Scientist: The target is a cytochrome b5 heme-binding domain-containing protein from Sordariomycetes.

Target sequence: MTARPSVTATDEPRSIDRFTPDSRVSPRAVHVFTHSSTMSNQYSVADVAKHKDESNGMWIIVDSGVYDITNFLDEHPGGPKILKRMAGKDSSKQFWKYHNEKVLEKYGDKLKVGTVKEQAKL

Starting nanobody, numbered sequentially along the chain: QVQLVESGGGLVRPGGSLRLSCAASGSLSKNAVMGWYRQAPGKQRELVARILSLSSTVYADSVKGRFTISRDNAKNAVYLQMNSLKPEDTAVYYCNAGEFRDGDDDYWGQGTQVTVSS

Folding the sequences together gives this model.
Amino acid sequence: MTARPSVTATDEPRSIDRFTPDSRVSPRAVHVFTHSSTMSNQYSVADVAKHKDESNGMWIIVDSGVYDITNFLDEHPGGPKILKRMAGKDSSKQFWKYHNEKVLEKYGDKLKVGTVKEQAKL
Amino acid sequence: QVQLVESGGGLVRPGGSLRLSCAASGSLSKNAVMGWYRQAPGKQRELVARILSLSSTVYADSVKGRFTISRDNAKNAVYLQMNSLKPEDTAVYYCNAGEFRDGDDDYWGQGTQVTVSS
């Protein structure tokens, strides 16, 4: 837990953490924990493999999830190199070697494009 | 620091179309993920569409094929083209932007009403 919205009602990862200075429209009047609607995009491993560079988009697989990390390269605390190397690939082993599930909770919702078809069969 | 302002909502007949716009003011990161959520009376807010990068978008199953999200990078704006509208699309539509820094909170617009009715 690193970054935090220290002054505004915290959160995290958990909580009502969608505050806005706009007095009329407030996320606090709605569910901040509800991820909203059903997203059912599924991709084969071969589909993901096409997304291995910036022009095609850079995607990785972590467990059953498929994540678009293209705009996250410069935001990744561990630097862009490892993400570029893993683009288009199943990076589950590499991911869990260096991270815990809080990392996926923190970033995953914003980066997820779908799930892997093979995982859906299993 | 960042304000999101939606526009383009209104009343439209079933089968009609609307185009929503969301302009970001302030210093929104160019890497931010932008999208649209909606909330109908008595229902939970739900994701409608999100654009994660120039090459990837996500849509709720209920709008896939009818709605198209797009982004104008030069203006830091996001759009939602809504075609073949149905009464169940009636809701307040909210623009959302999420940054990655610092455990950042998302930014939310004030919302724009979309009403699909005879």

Colleague: Every structure, and every gain, loss or neutral effect, is a computational estimate rather than a measurement.

Scientist: What happens with L52Q and V58W in the binder's CDR2?

Colleague: Predicted binding is much weaker, and the mutant has no reliable pose. In the starting binder, Leu52 rests against target Leu111 and Val113, and Val58 against target Met39 and Val113. Glutamine may be too polar for that hydrophobic patch, or tryptophan too large.

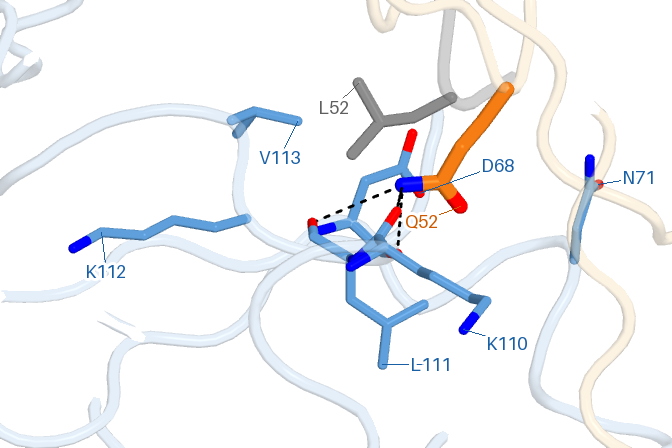
L52Q near target Asn71, Leu111 and Val113, with the old side chain gray, the new one orange and target residues blue. Dashes in these pictures mark polar contacts in a single prediction; the text counts only contacts that most of the models share.

Scientist: How about S29N, N31Y, S56K and F100I?

Colleague: The calculation strongly disfavors them and cannot place the binder with confidence. The original Asn31 and Ser56 hydrogen-bond to target Glu75 and Asp68 respectively, while binder Phe100 sits among target Phe72, Tyr107 and Leu111. Isoleucine may be a poor substitute for that flat ring, but the four effects cannot be separated.

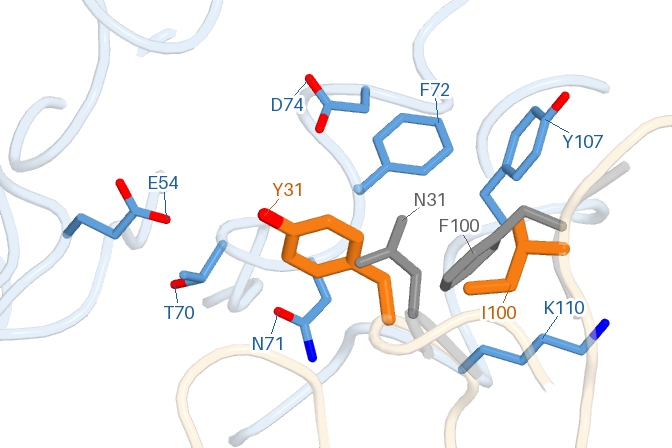
F100I and N31Y laid onto the earlier pose, near target Asn71, Phe72 and Tyr107.

Scientist: And R50P with G98T?

Colleague: A large predicted loss, with no clear binding mode. Binder Arg50 normally holds target Asp109 through a salt bridge and a hydrogen bond to its backbone, and proline can supply neither. Binder Gly98 only grazes target Lys110, so threonine's role is unclear.

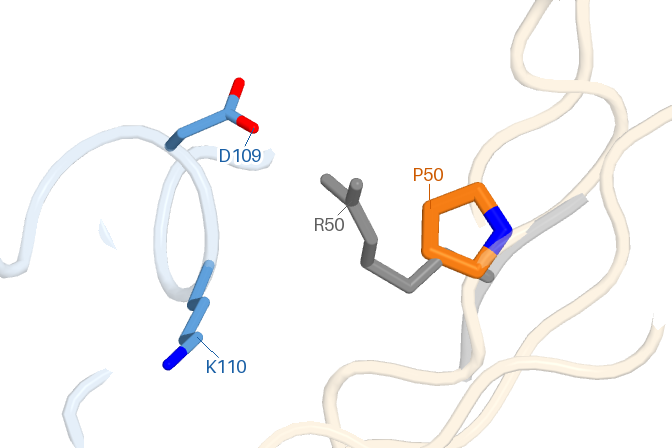
R50P laid onto the earlier pose, beside target Asp109 and Lys110.

Scientist: What do N31S, S56Y, V58Y and D102V do?

Colleague: They are expected to reduce affinity sharply, and the pose becomes uncertain. Binder Ser56 lies against target Trp59 and Asp68, with binder Val58 nearby, so two tyrosines may crowd this area. Shortening binder Asn31 could also cost its bond to target Glu75. Binder Asp102 has no lasting contact to lose.

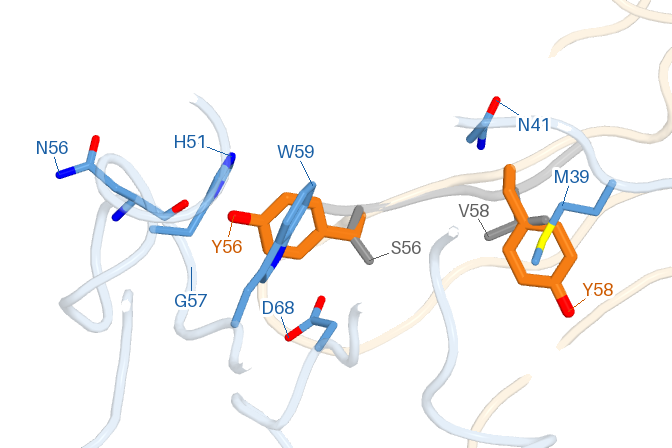
V58Y and S56Y laid onto the earlier pose, near target Met39, Trp59 and Asp68.

Scientist: What about S53Y with V58F?

Colleague: That pair is predicted to be very damaging, and no dependable complex emerges. Binder Ser53 reaches target Asp68 with a short hydroxyl side chain, a geometry tyrosine is unlikely to copy. This is also another mutant with a ring replacing binder Val58, which suggests limited room there, though that change is never isolated.

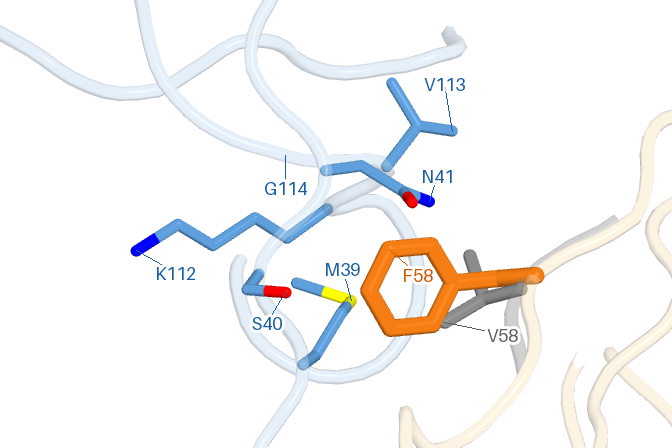
V58F laid onto the earlier pose, near target Met39, Asn41 and Val113.

Scientist: How do Y59N and G98F fare?

Colleague: Predicted binding is stronger, and this mutant becomes the current lead. Where glycine offers almost nothing, Phe98 in the binder's CDR3 packs against target Tyr107 and Lys110. The pose shifts, bringing binder Asp104 onto target Lys106 and taking binder Phe100 off target Lys110. Binder position 59 hardly touches the target either way, so the added ring is the likelier cause.

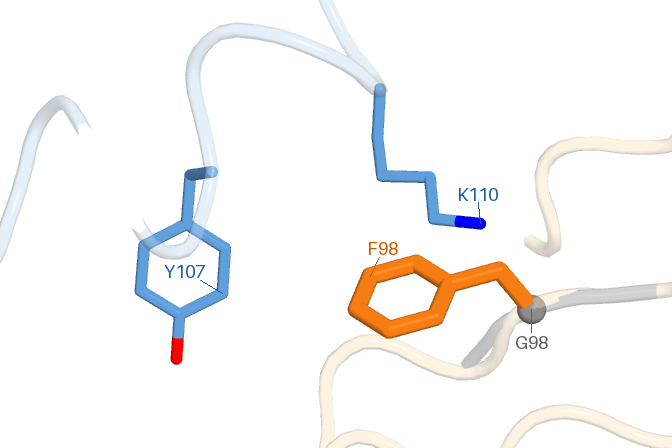
G98F beside target Tyr107 and Lys110, with the old binder laid onto the new pose.

Scientist: From that lead, what about F98V and F100Y?

Colleague: Predicted binding is far weaker. Binder Val98 keeps target Lys110 but no longer reaches Tyr107. Binder Tyr100 loses the packing on target Phe72, and binder Asn31 loses its bond to target Glu75. A smaller side chain at one site and an extra hydroxyl at the other may both loosen the aromatic cluster.

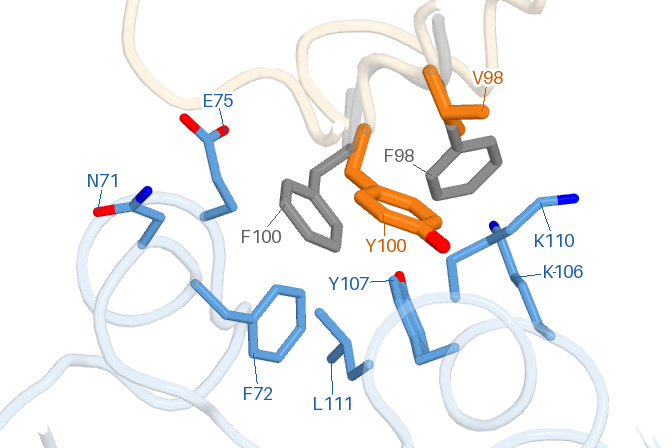
F100Y and F98V among target Phe72, Glu75, Tyr107 and Lys110.

Scientist: And L52R with R101G?

Colleague: They are heavily disfavored by the calculation, which finds no convincing pose. Binder Arg101 has no stable contact in the current lead, whereas Leu52 packs against target Asp68, Leu111, Lys112 and Val113. Putting a charge against the hydrophobic part of that site is the more plausible problem.

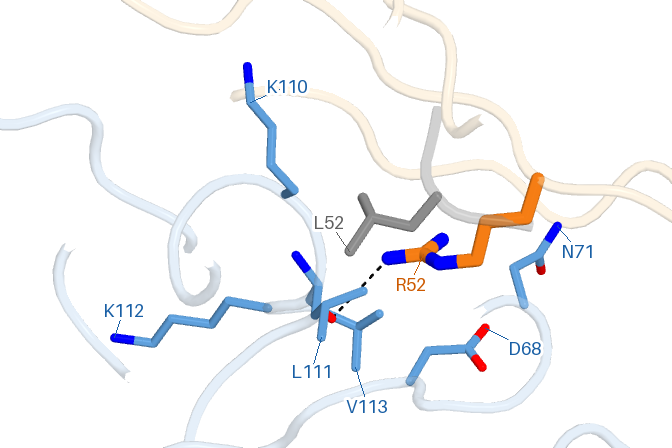
L52R near target Asp68, Leu111, Lys112 and Val113.

Scientist: What comes of F98L and D102N?

Colleague: A predicted loss. Like valine, leucine at binder position 98 touches target Lys110 but misses Tyr107, while binder position 102 still makes no steady contact. Hydrophobicity alone seems insufficient without the reach of a ring.

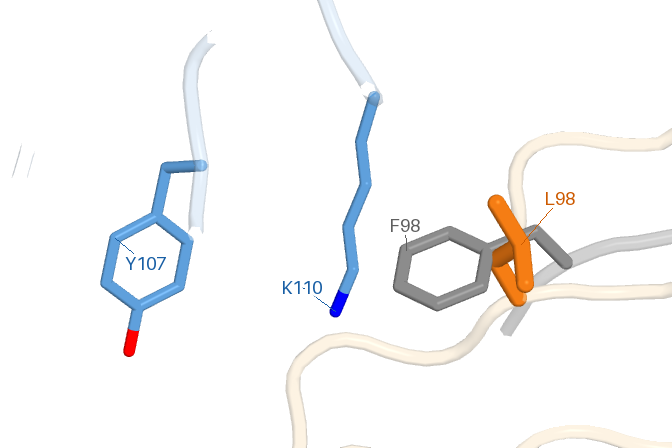
F98L beside target Tyr107 and Lys110.

Scientist: Suppose the mutations are N31D and S53P?

Colleague: Expected affinity drops steeply, and the binder's placement is unresolved. Aspartate puts a negative charge where binder Asn31 bonds to acidic target Glu75. Proline removes the hydroxyl that bonds to target Asp68 and may distort the loop. Either could be responsible.

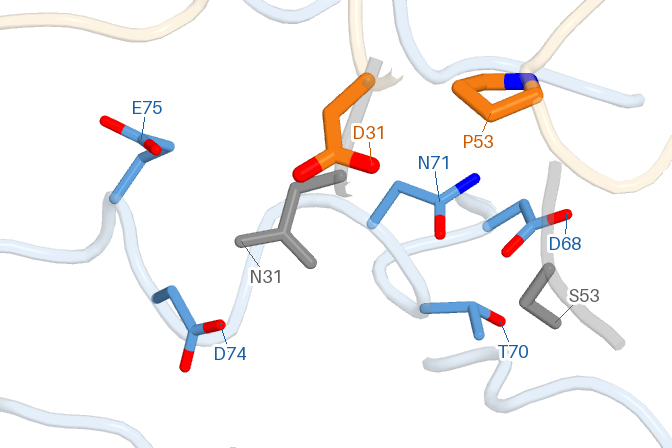
N31D and S53P near target Asp68, Asn71, Asp74 and Glu75.

Scientist: What about S29R and N31H in CDR1?

Colleague: The calculation disfavors them. Binder His31 hydrogen-bonds to target Asn71 but gives up asparagine's bond to target Glu75. Binder Arg29, like the serine before it, only brushes that glutamate, so its charge brings no compensating salt bridge.

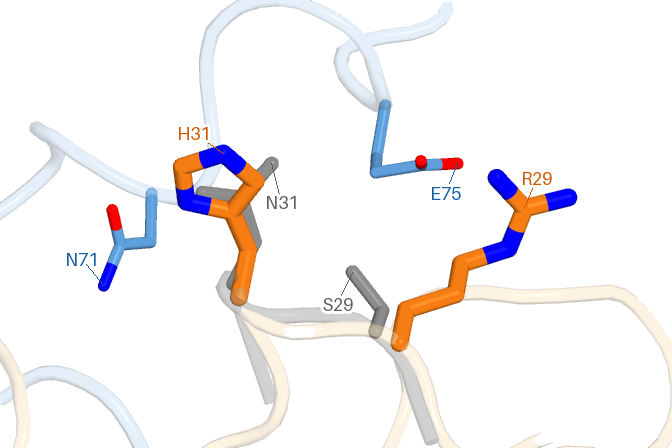
N31H and S29R near target Asn71 and Glu75, with the old binder laid onto the new pose.

Scientist: How does the mutant with N31S, R50D, S53R and N96S do?

Colleague: It is predicted to be severely damaging, with no trustworthy pose. R50D reverses the charge facing target Asp109, probably turning attraction into repulsion. Arginine might complement target Asp68 in charge, but it is far bulkier than binder Ser53. What the two new serines contribute is unknown.

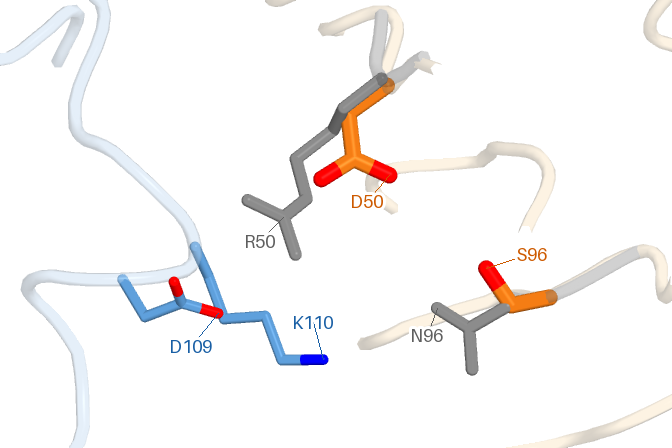
R50D and N96S laid onto the earlier pose, beside target Asp109 and Lys110.

Scientist: And N31Q, S53N, T57S and D104Q?

Colleague: Predicted binding is weaker. Binder Gln104 adds hydrogen bonds to target Lys106 and Tyr107, and binder Asn53 keeps the bond to target Asp68. However, binder Gln31 lacks the bond to target Glu75, and binder Leu52 and Ser56 lose packing on target Asp68 and Trp59 respectively. Binder position 57 is peripheral. The losses apparently outweigh the new bonds.

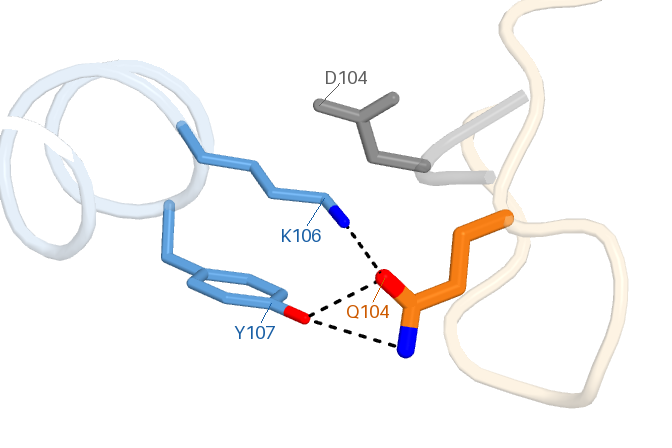
D104Q beside target Lys106 and Tyr107, with the old binder laid onto the new pose.

Scientist: What is the effect of L54R and S56T?

Colleague: They are expected to enhance affinity, and both join the current lead. Binder Thr56 keeps serine's bond to target Asp68, adds one to target Trp59 and packs against target Val113. Nearby, binder Ser53 and Ser55 gain contacts with target Thr70 and Asn56 respectively. Binder position 54 has no steady partner before or after, so threonine's extra methyl is the simpler explanation, although arginine's charge could help near this acidic surface.

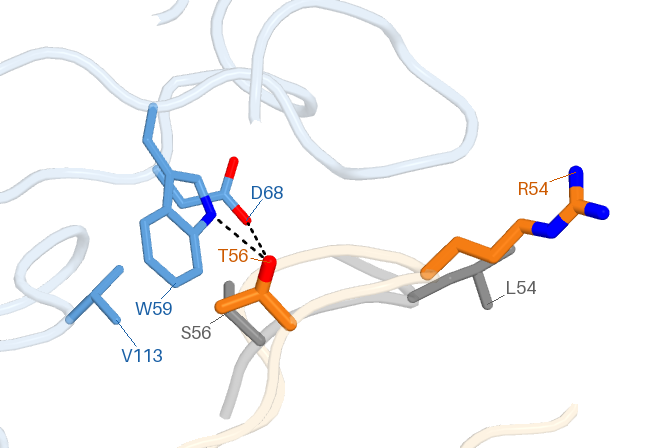
S56T and L54R with target Trp59, Asp68 and Val113.

Scientist: What about S53Y, N96D, F98W and F100Q on that background?

Colleague: The predicted loss is large. The pose moves, and binder Gln100 touches only target Asn71, abandoning Phe72, Glu75, Tyr107 and Leu111. Binder Tyr53 loses the bond to target Asp68. Binder Asp96 gains a salt bridge to target Lys110 and binder Trp98 reaches target Leu111, but these additions seem unable to compensate.

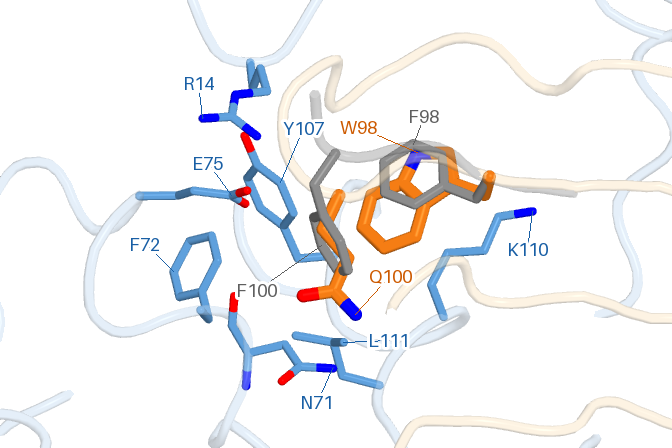
F100Q and F98W near target Phe72, Tyr107 and Leu111, with the old binder laid onto the new pose.

Scientist: And R50Y, S53K, T56G and N59R?

Colleague: Computed binding is much weaker, with no settled arrangement of the two proteins. The mutations remove the binder arginine that pairs with target Asp109 and both hydroxyls that bond to target Asp68, probably stripping CDR2 of its main polar anchors.

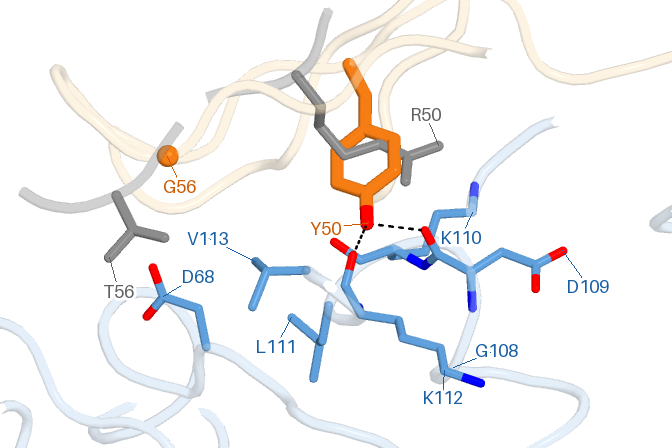
R50Y and T56G near target Asp68, Asp109 and Val113.

Scientist: How about S53N with T56H?

Colleague: The calculation strongly disfavors the pair. The binder shifts, and neither new residue bonds to target Asp68. Binder His56 retains only packing on target Trp59, while binder Ser55 loses its hold on target Asn56 and Gly57. Binder Asn53 does keep the aspartate bond in the earlier mutant, so the bulky histidine may be what displaces the loop.

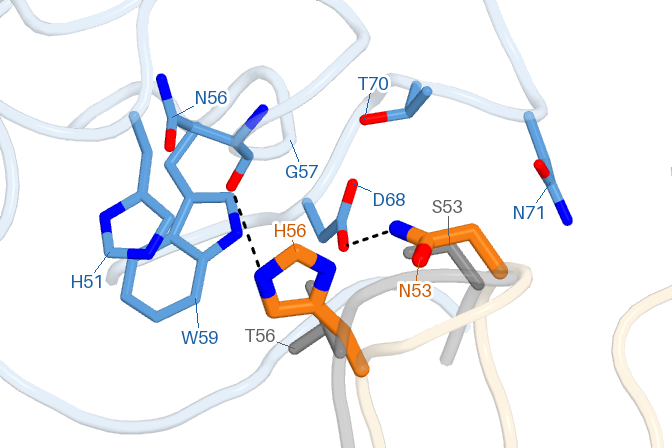
T56H and S53N near target Trp59, Asp68, Thr70 and Asn71.

Scientist: What do N31G, R54P, S55A and D102Q give?

Colleague: They are expected to reduce affinity. Binder Gly31 loses the bonds to target Asn71 and Glu75, and binder Ala55 loses those to the backbone of target Asn56 and Gly57. Binder Pro54 and Gln102 make little or no contact, so the missing hydrogen bonds are a reasonable explanation.

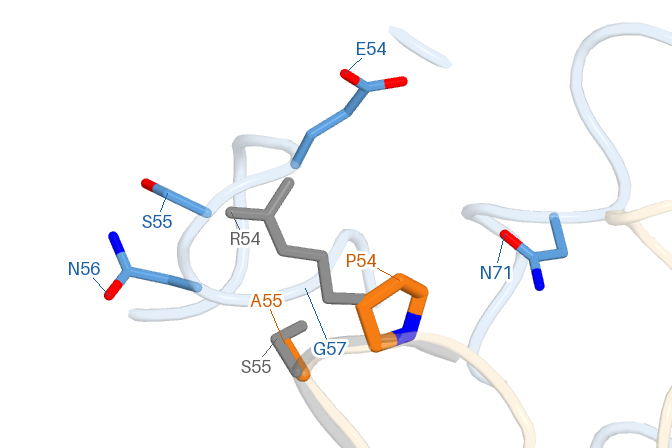
S55A and R54P near target Asn56, Gly57 and Asn71.

Scientist: And N31K, L52I, N59Y and D105A?

Colleague: This set is predicted to be advantageous and becomes the current lead. Binder Lys31 keeps the contacts with target Asn71 and trades the hydrogen bond to target Glu75 for a salt bridge with Asp74. Binder Ile52 loses a backbone bond to target Asn71 but adds target Val113 to its packing. The binder's restored Tyr59 and new Ala105 make little or no contact, while its Asn96 gains a bond to target Lys110. The new charge pair and hydrophobic fit plausibly help, but no mutation is isolated.

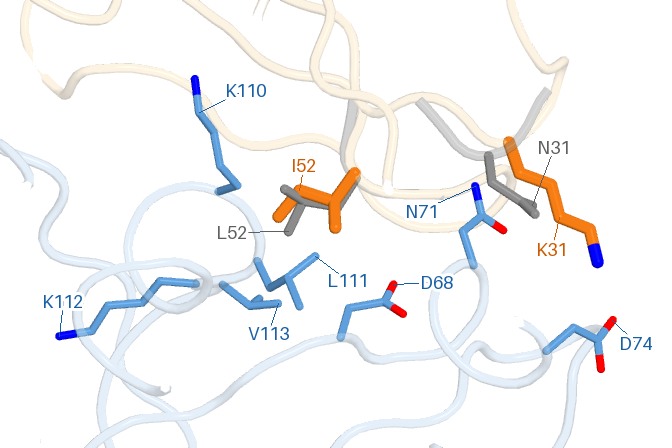
L52I and N31K near target Asn71, Asp74, Leu111 and Val113.

Scientist: Which design is best overall?

Colleague: That one, with predicted binding far stronger than at the start and a confidently modelled interface. It carries N31K, L52I, L54R, S56T, G98F and D105A.

Its sequence is: QVQLVESGGGLVRPGGSLRLSCAASGSLSKKAVMGWYRQAPGKQRELVARIISRSTTVYADSVKGRFTISRDNAKNAVYLQMNSLKPEDTAVYYCNAFEFRDGDADYWGQGTQVTVSS

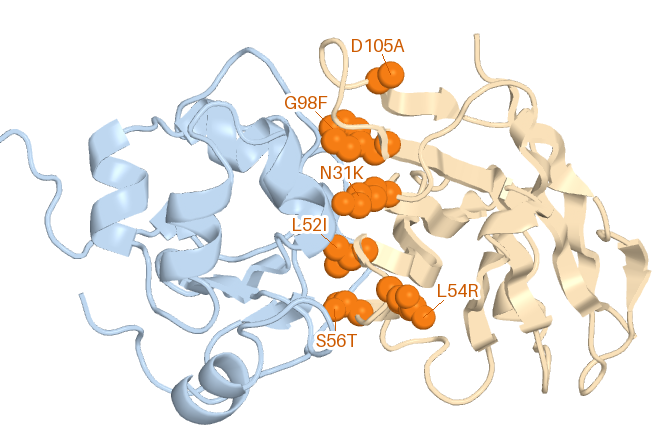
The whole final complex, with the target pale blue, the binder pale orange and side chains that differ from the start as orange spheres.

Scientist: So what does this target want from a binder?

Colleague: The predictions favor phenylalanines at binder positions 98 and 100, together covering target Phe72, Tyr107, Lys110 and Leu111. In CDR2 they favor aliphatic side chains at 52 and 58 against target Leu111, Val113 and Met39. Small hydroxyl residues suit the rest of that loop: binder Ser53 and Thr56 for target Asp68, and binder Ser55 for the target backbone.

Around that core they favor complementary charges, with binder Arg50 facing target Asp109, binder Lys31 facing target Asp74, and binder Asp104 and Asp106 facing target Lys106 and Lys110. The binder's framework residues Leu47, Asp61 and Lys64 also bond to the target between Ser37 and Asn41, though no mutant tests them.

The calculations argue against bulky residues at binder positions 53, 56 and 58, polar ones at 52, and replacing Arg50 or either phenylalanine. Because the mutations always come in groups, each of these preferences remains an inference.